The target was a type II toxin-antitoxin system HigB family toxin from Pseudanabaena.

Target sequence: MNIIFSRKLENFYANHPKSKNLLRSWSKRIQNISPKHFVELREFFQQADQVGELTVFNIGSNYRLIAQIDYESQKIIIREVLPHKEYERSKWKKQ

Starting nanobody, numbered sequentially along the chain: EVQLVESGGGVVQPGGSLRLSCVASRITSSLDLMAWYRQTPGNQRDWLATILGSGSTWYADSVKGRFTVSRDNAKNTVYLQMNSLRPEDTALYYCRDIYYDYWGQGTLVTVSS

Predicted structure:
Amino acid sequence: MNIIFSRKLENFYANHPKSKNLLRSWSKRIQNISPKHFVELREFFQQADQVGELTVFNIGSNYRLIAQIDYESQKIIIREVLPHKEYERSKWKKQ
Amino acid sequence: EVQLVESGGGVVQPGGSLRLSCVASRITSSLDLMAWYRQTPGNQRDWLATILGSGSTWYADSVKGRFTVSRDNAKNTVYLQMNSLRPEDTALYYCRDIYYDYWGQGTLVTVSS
Repeated sequence: MNIIFSRKLENFYANHPKSKNLLRSWSKRIQNISPKHFVELREFFQQADQVGELTVFNIGSNYRLIAQIDYESQKIIIREVLPHKEYERSKWKKQ
Repeated sequence: EVQLVESGGGVVQPGGSLRLSCVASRITSSLDLMAWYRQTPGNQRDWLATILGSGSTWYADSVKGRFTVSRDNAKNTVYLQMNSLRPEDTALYYCRDIYYDYWGQGTLVTVSS
């Protein structure tokens, strides 16, 4: 798929260096696949979540990437990348 | 126990308004990736609205222009302002922290004359 706003990745890992290789690996995989719909996307990204018109990717354990995917045009638009949060220290997960 | 707690549901006439609240109980959830869903009996949960860390908002076509999602980080709360309510808006309403995949218990909204 063609990545739109890839500059957002570079801006993010300039401030979060540990994410750089994870985001580059994600980008390479996205560019080498052509899923026709979300079910096919999940064959490559088993933890991907569809939230309305947004798709949420896990980037390692500590980051989330929010994108909007146009499967017909094979475009993936990067909306936000979220860093590690205090909530992940596990006090708030339902067990 | 930490959880998301929805409130503000109730019975309202068609055309009325309600504001739902979702409080991340006790302590800081980042609230950077929050959504509202609703569910009617025998159906899957339907996505309604999402608010991102940037403040960007996204809406399902069925509620666009009638519902507004907002966030108050100081109160650790996400809101759903529901206007021009219709009988088909009758449902159990859930908030979700998408980042951690954590759900509240829901708050019931009934729209009837």

All structures and effects on binding were computed, not measured experimentally.

## Trial 1

Ile98→Val + Tyr100→Asp, both in CDR3, was expected to enhance affinity. Valine kept isoleucine's contact with target Val51 but no longer reached Val56. Tyr100 had lain against target Lys85 and hydrogen-bonded to its backbone, whereas aspartate found no stable partner. These losses did not explain the gain, although an acid near that lysine may have been electrostatically favorable. Both substitutions entered the current lead.

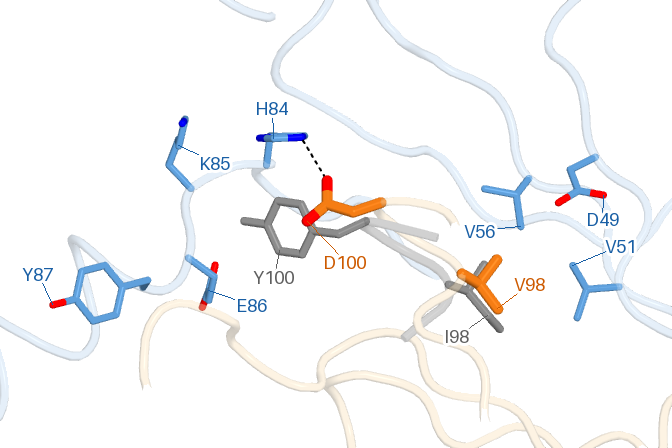
Ile98→Val + Tyr100→Asp near target Val51, Val56 and Lys85, with old side chains gray, new ones orange and target residues blue. In every panel, a dashed line is a polar contact in that particular model; the text follows the consensus of the predictions, so the two can differ.

## Trial 2

Tyr99→Asp in CDR3 was predicted to reduce affinity sharply. Tyrosine had rested against target Arg64 and Leu82 and hydrogen-bonded to Arg64 and the backbones of Asn62 and Pro83. The variant could not be placed reliably, perhaps because a short, charged side chain could not fill this partly hydrophobic site.

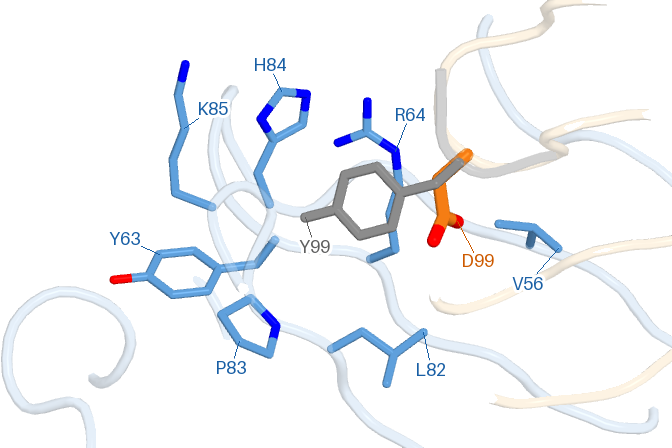
Tyr99→Asp, overlaid on the earlier pose, near target Arg64, Leu82 and Pro83.

## Trial 3

Expected affinity rose with Ser29→Gln + Leu52→Ile. In CDR1, glutamine grazed target Lys85, where serine had made no lasting contact. In CDR2, isoleucine retained leucine's hydrophobic contact with target Ile66 but left Glu80, and binder Ser54 lost a hydrogen bond to that glutamate. The source of the gain was unclear, and both were carried forward.

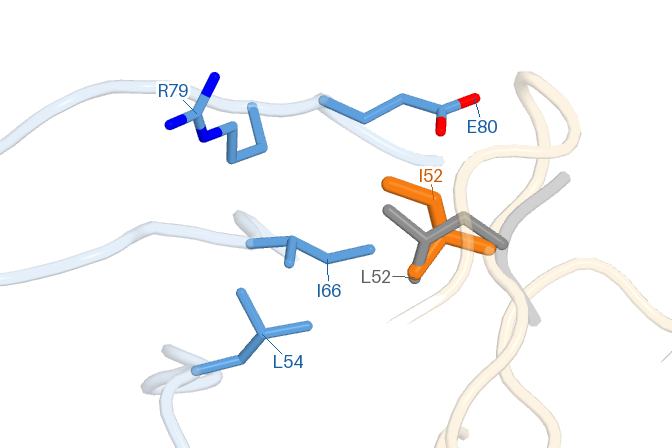
Leu52→Ile beside target Leu54, Ile66 and Glu80.

## Trial 4

Arg26→Tyr in CDR1 left predicted affinity essentially unchanged. Arginine had no steady partner and tyrosine only brushed target Trp92, suggesting a peripheral position. The current lead kept arginine.

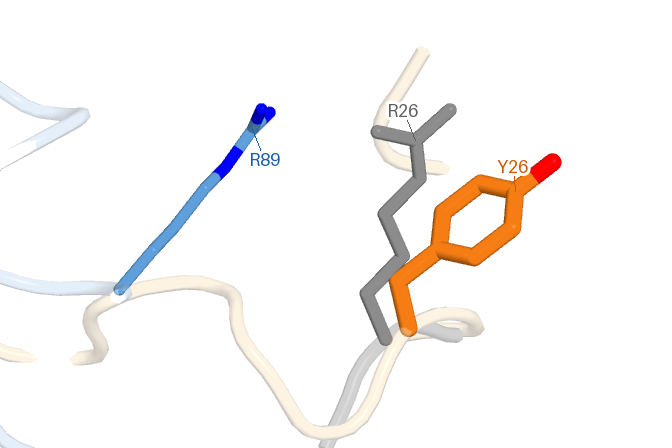
Arg26→Tyr with target Arg89.

## Trial 5

Tyr99→Phe was expected to reduce affinity. The ring still met target Arg64 and Leu82 and now touched Val56, Ile66 and His84, but all the residue's hydrogen bonds disappeared. Binder Asp100 also traded a contact with target Lys85 for a hydrogen bond to His84. Extra nonpolar contact apparently could not compensate for a ring with no polar group.

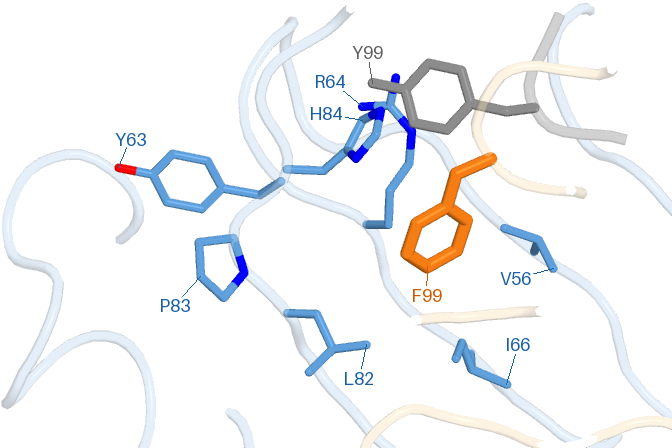
Tyr99→Phe among target Val56, Arg64, Ile66, Leu82 and His84.

## Trial 6

A large drop in predicted affinity followed Ala35→Gln + Ser54→Gln. Ala35 in CDR1 had lightly touched target Val51, and the backbone of Ser54 in CDR2 had hydrogen-bonded to target Glu80. No dependable binding arrangement emerged, and either longer side chain might have crowded the interface.

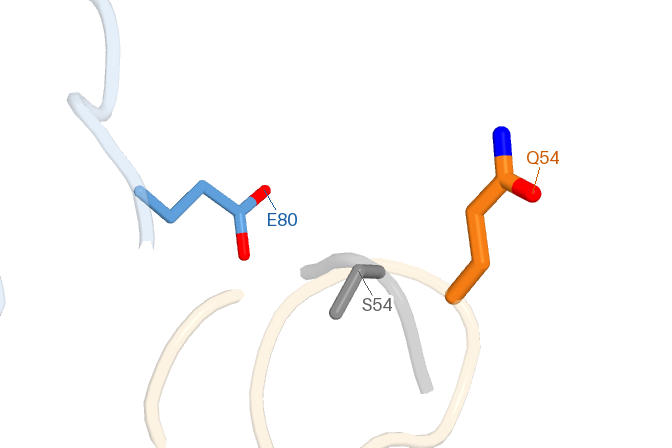
Ser54→Gln, overlaid on the earlier pose, beside target Glu80.

## Trial 7

Tyr99→His was expected to make little difference to affinity. Histidine kept the backbone hydrogen bond to target Arg64 and the packing against Arg64 and Lys85, but lost Asn62, Leu82 and Pro83. Meanwhile, binder Ile52 and Ser54 gained contacts with target Glu80, possibly offsetting this. A polar ring thus seemed acceptable even without tyrosine's full set of bonds. Tyrosine stayed.

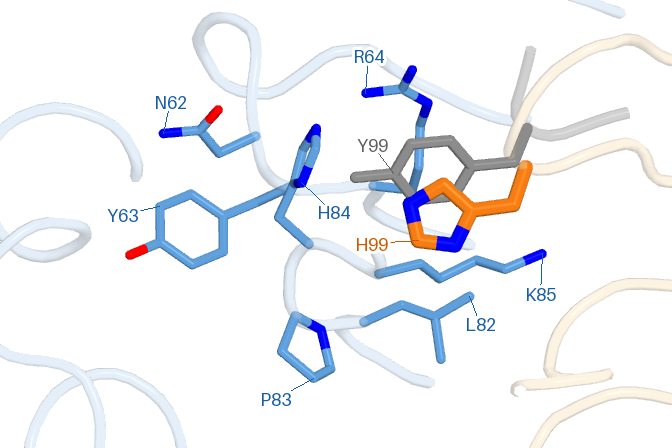
Tyr99→His near target Asn62, Arg64, Pro83 and Lys85.

## Trial 8

Trp58→Tyr in CDR2 was predicted to enhance affinity. Tyrosine preserved the packing on target Glu53 and Leu54 and gave up tryptophan's contact with Arg79. The smaller ring may have fitted more comfortably, though no new contact accounted for the gain. This variant became the current lead.

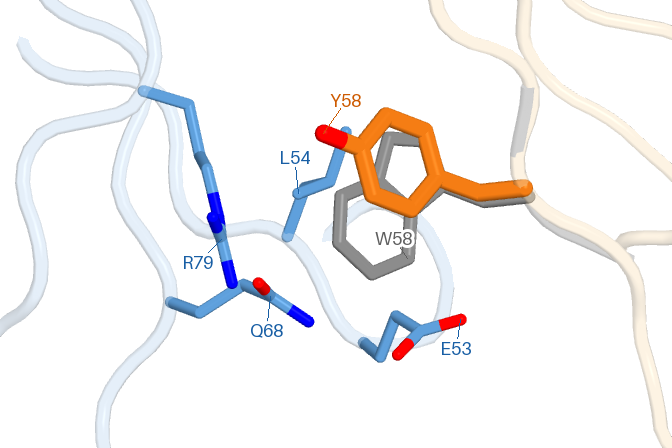
Trp58→Tyr against target Glu53, Leu54 and Arg79.

## Trial 9

With Ser54→Tyr + Tyr58→Phe, expected affinity fell steeply. Position 54 lost its backbone hydrogen bond to target Glu80 and barely reached that residue. Phenylalanine kept target Glu53 and Leu54 and added Arg79. The broken bond was a plausible cause, but the missing hydroxyl at 58 could also have mattered.

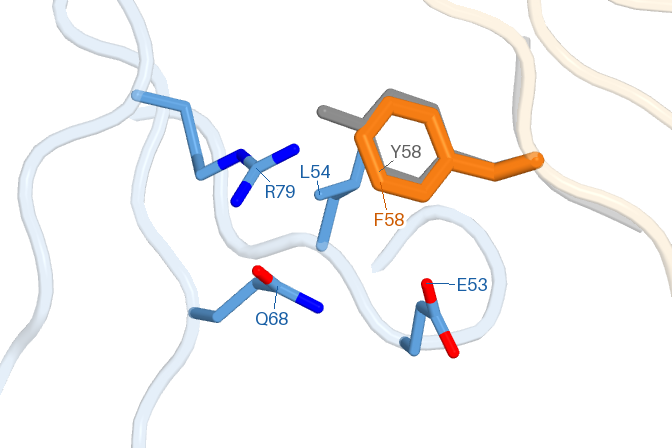
Tyr58→Phe against target Glu53, Leu54 and Arg79.

## Trial 10

Gly53→Thr + Ser54→Ala in CDR2 was expected to reduce affinity greatly. Threonine replaced glycine's backbone hydrogen bond to target Glu80 with a side-chain bond and some packing, while alanine kept serine's backbone bond. Since Glu80 remained engaged, the contacts hardly explained the loss. The loop may have needed glycine's conformational freedom or serine's hydroxyl.

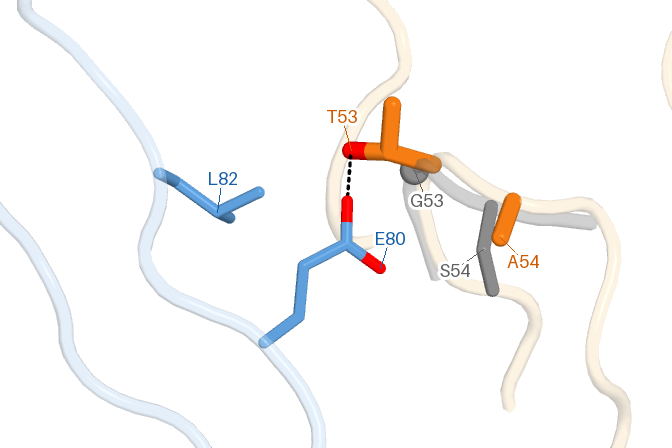
Gly53→Thr + Ser54→Ala near target Glu80 and Leu82.

## Trial 11

Ile52→Leu + Gly53→Ile also lowered predicted affinity substantially. Leucine held target Ile66 and regained Glu80, to which binder Ser54 added a hydrogen bond. Ile53, however, lost glycine's backbone bond and only skimmed target Glu80 and Leu82. Leucine had been accommodated in earlier designs, so suspicion fell mainly on the branched residue at 53.

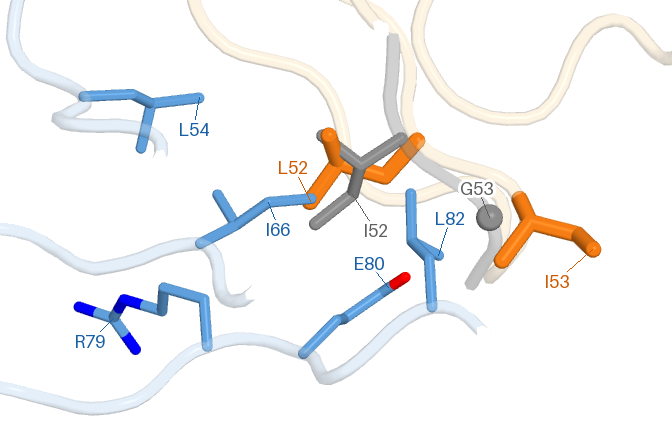
Ile52→Leu + Gly53→Ile near target Ile66, Glu80 and Leu82.

## Trial 12

For Tyr59→Asn + Val98→Leu, the prediction was a large reduction in affinity. Asparagine in CDR2 lost tyrosine's faint contact with target Glu53, while leucine met Val51 as valine had. Binder Tyr99 shifted from target Leu82 toward Pro83 and His84. Leucine may have displaced its neighbor, but the two effects could not be separated.

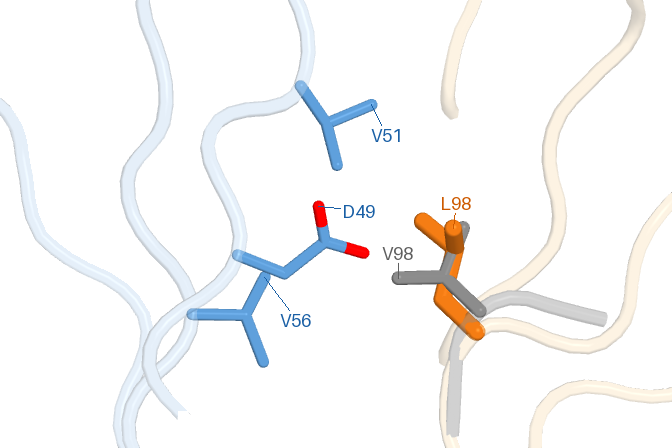
Val98→Leu near target Asp49, Val51 and Val56.

## Trial 13

Tyr99→Lys + Asp100→Glu was expected to weaken affinity. Lysine preserved the contacts with target Arg64, Leu82 and Pro83 but lost Asn62 and Lys85. Asp100 formed a salt bridge with target Lys85 in the current lead, whereas the longer glutamate turned to His84. Either the lost ion pair or a positive charge beside Arg64 could have been costly.

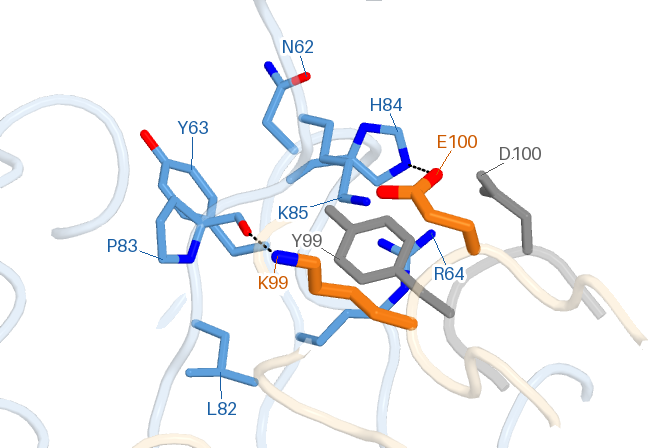
Tyr99→Lys + Asp100→Glu near target Arg64, His84 and Lys85.

## Trial 14

Predicted affinity dropped markedly with Ser54→Ala + Tyr99→Trp. Tryptophan spread over target Tyr63, Arg64, Leu82, Pro83 and His84 but lost the hydrogen bonds to Asn62 and Pro83. Binder Asp32 and Leu33 left target Leu82, and both Gly53 and Ala54 lacked the backbone bonds to target Glu80. The bulky ring may have pushed the other loops away, although alanine could have contributed.

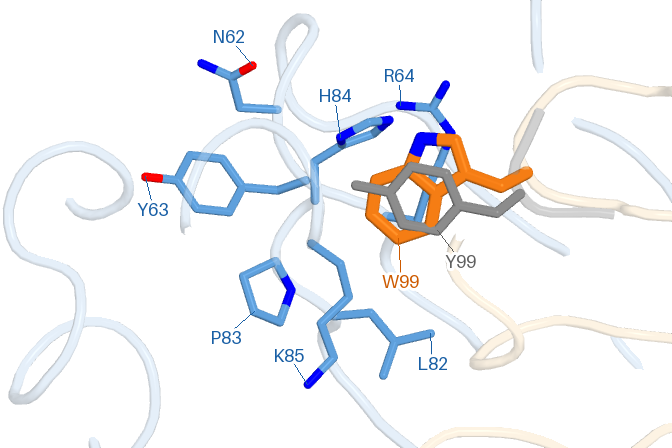
Tyr99→Trp among target Tyr63, Arg64, Leu82, Pro83 and His84.

## Trial 15

Thr28→Asp + Asp100→Tyr was expected to reduce affinity. In CDR1, aspartate turned a glancing contact with target Arg89 into a salt bridge. Tyrosine gave up the bridge to target Lys85 and only brushed Lys85 and Glu86. The new ion pair apparently did not make up for the old one.

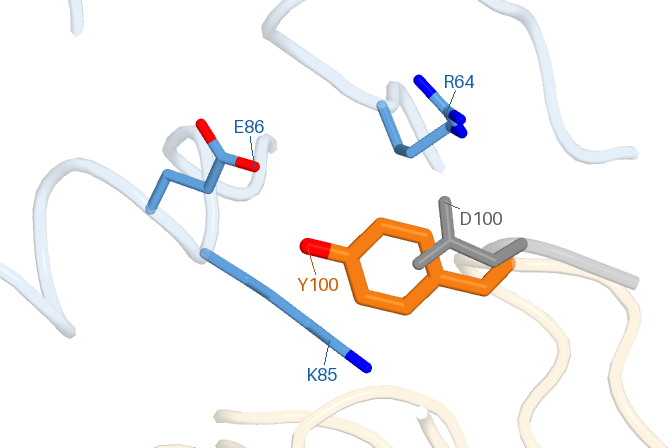
Asp100→Tyr near target Lys85 and Glu86.

## Trial 16

Tyr58→Glu brought a large loss of expected affinity. Glutamate formed a salt bridge with target Arg79 and still touched Leu54, but left Glu53. Binder Thr50 lost its packing on target Leu54, and Gly53 its bond to target Glu80. Removing the ring and placing an acid near target Glu53 probably outweighed the bridge.

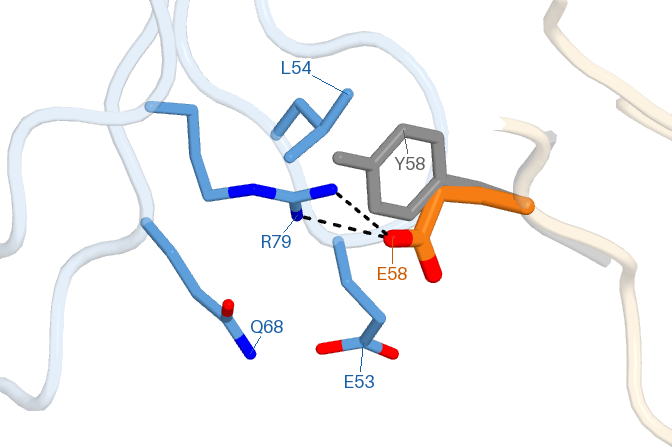
Tyr58→Glu near target Glu53, Leu54 and Arg79.

## Trial 17

Gly53→Pro + Asp100→Tyr was predicted to reduce affinity severely. Proline lay against target Glu80 and Leu82 but, lacking a backbone NH, could not keep glycine's hydrogen bond. Tyrosine exchanged the salt bridge with target Lys85 for a bond to its backbone, and binder Asp32 left target Leu82. The milder loss with Tyr100 in trial 15 hinted that proline added to the cost.

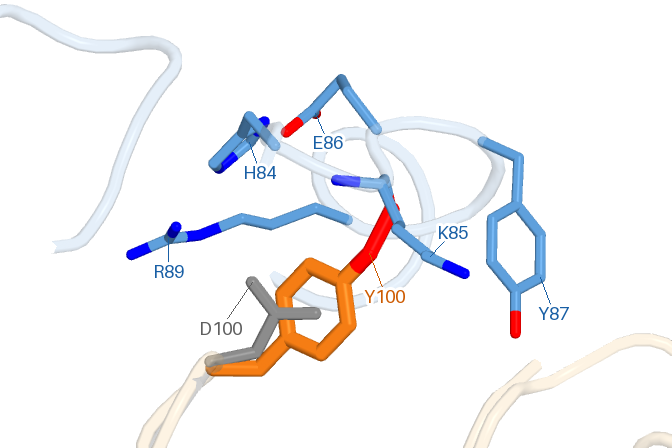
Asp100→Tyr near target His84, Lys85 and Glu86, with the old binder overlaid on the new pose.

## Final design

The best design was the lead from trial 8, carrying Ser29→Gln + Leu52→Ile + Trp58→Tyr + Ile98→Val + Tyr100→Asp. Its interface was modelled with confidence, and its expected affinity was far above that of the start.

Final sequence: EVQLVESGGGVVQPGGSLRLSCVASRITQSLDLMAWYRQTPGNQRDWLATIIGSGSTYYADSVKGRFTVSRDNAKNTVYLQMNSLRPEDTALYYCRDVYDDYWGQGTLVTVSS

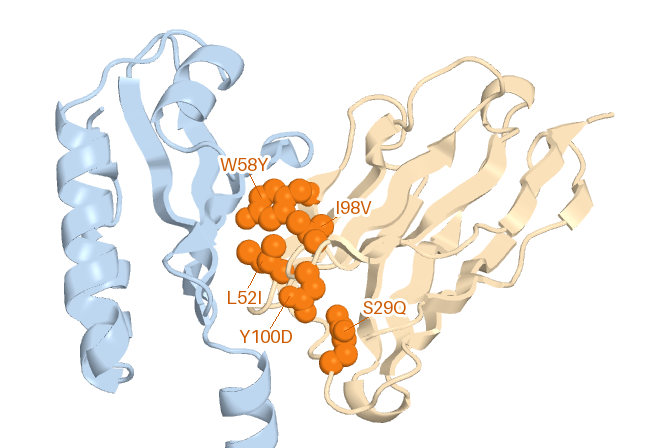
The final complex, with the target pale blue, the binder pale orange and side chains that differ from the start as orange spheres.

## What the predictions favored

The predictions favored hydrophobic side chains over the target's strands, with binder Leu33, Trp47, Thr50, Ile52 and Val98 covering target Val51, Leu54, Val56, Ile66 and Leu82. Around these, binder Arg96 paired with target Asp49, and the acids Asp97 and Asp100 with target Lys85. Of these positions, only 52, 98 and 100 were varied, never alone.

Binder position 99, against target Arg64, did best with a moderately sized polar ring, tyrosine or histidine, and worse with phenylalanine or aspartate. Position 58, over target Glu53 and Leu54, preferred tyrosine to tryptophan and strongly disfavored glutamate.

Binder Gly53 and Ser54, whose backbones held target Glu80, appeared best left alone: every variant altering either fared far worse, though each carried a second substitution. The predictions generally argued against adding bulk or a new salt bridge at the expense of these backbone bonds or the pairing with target Lys85.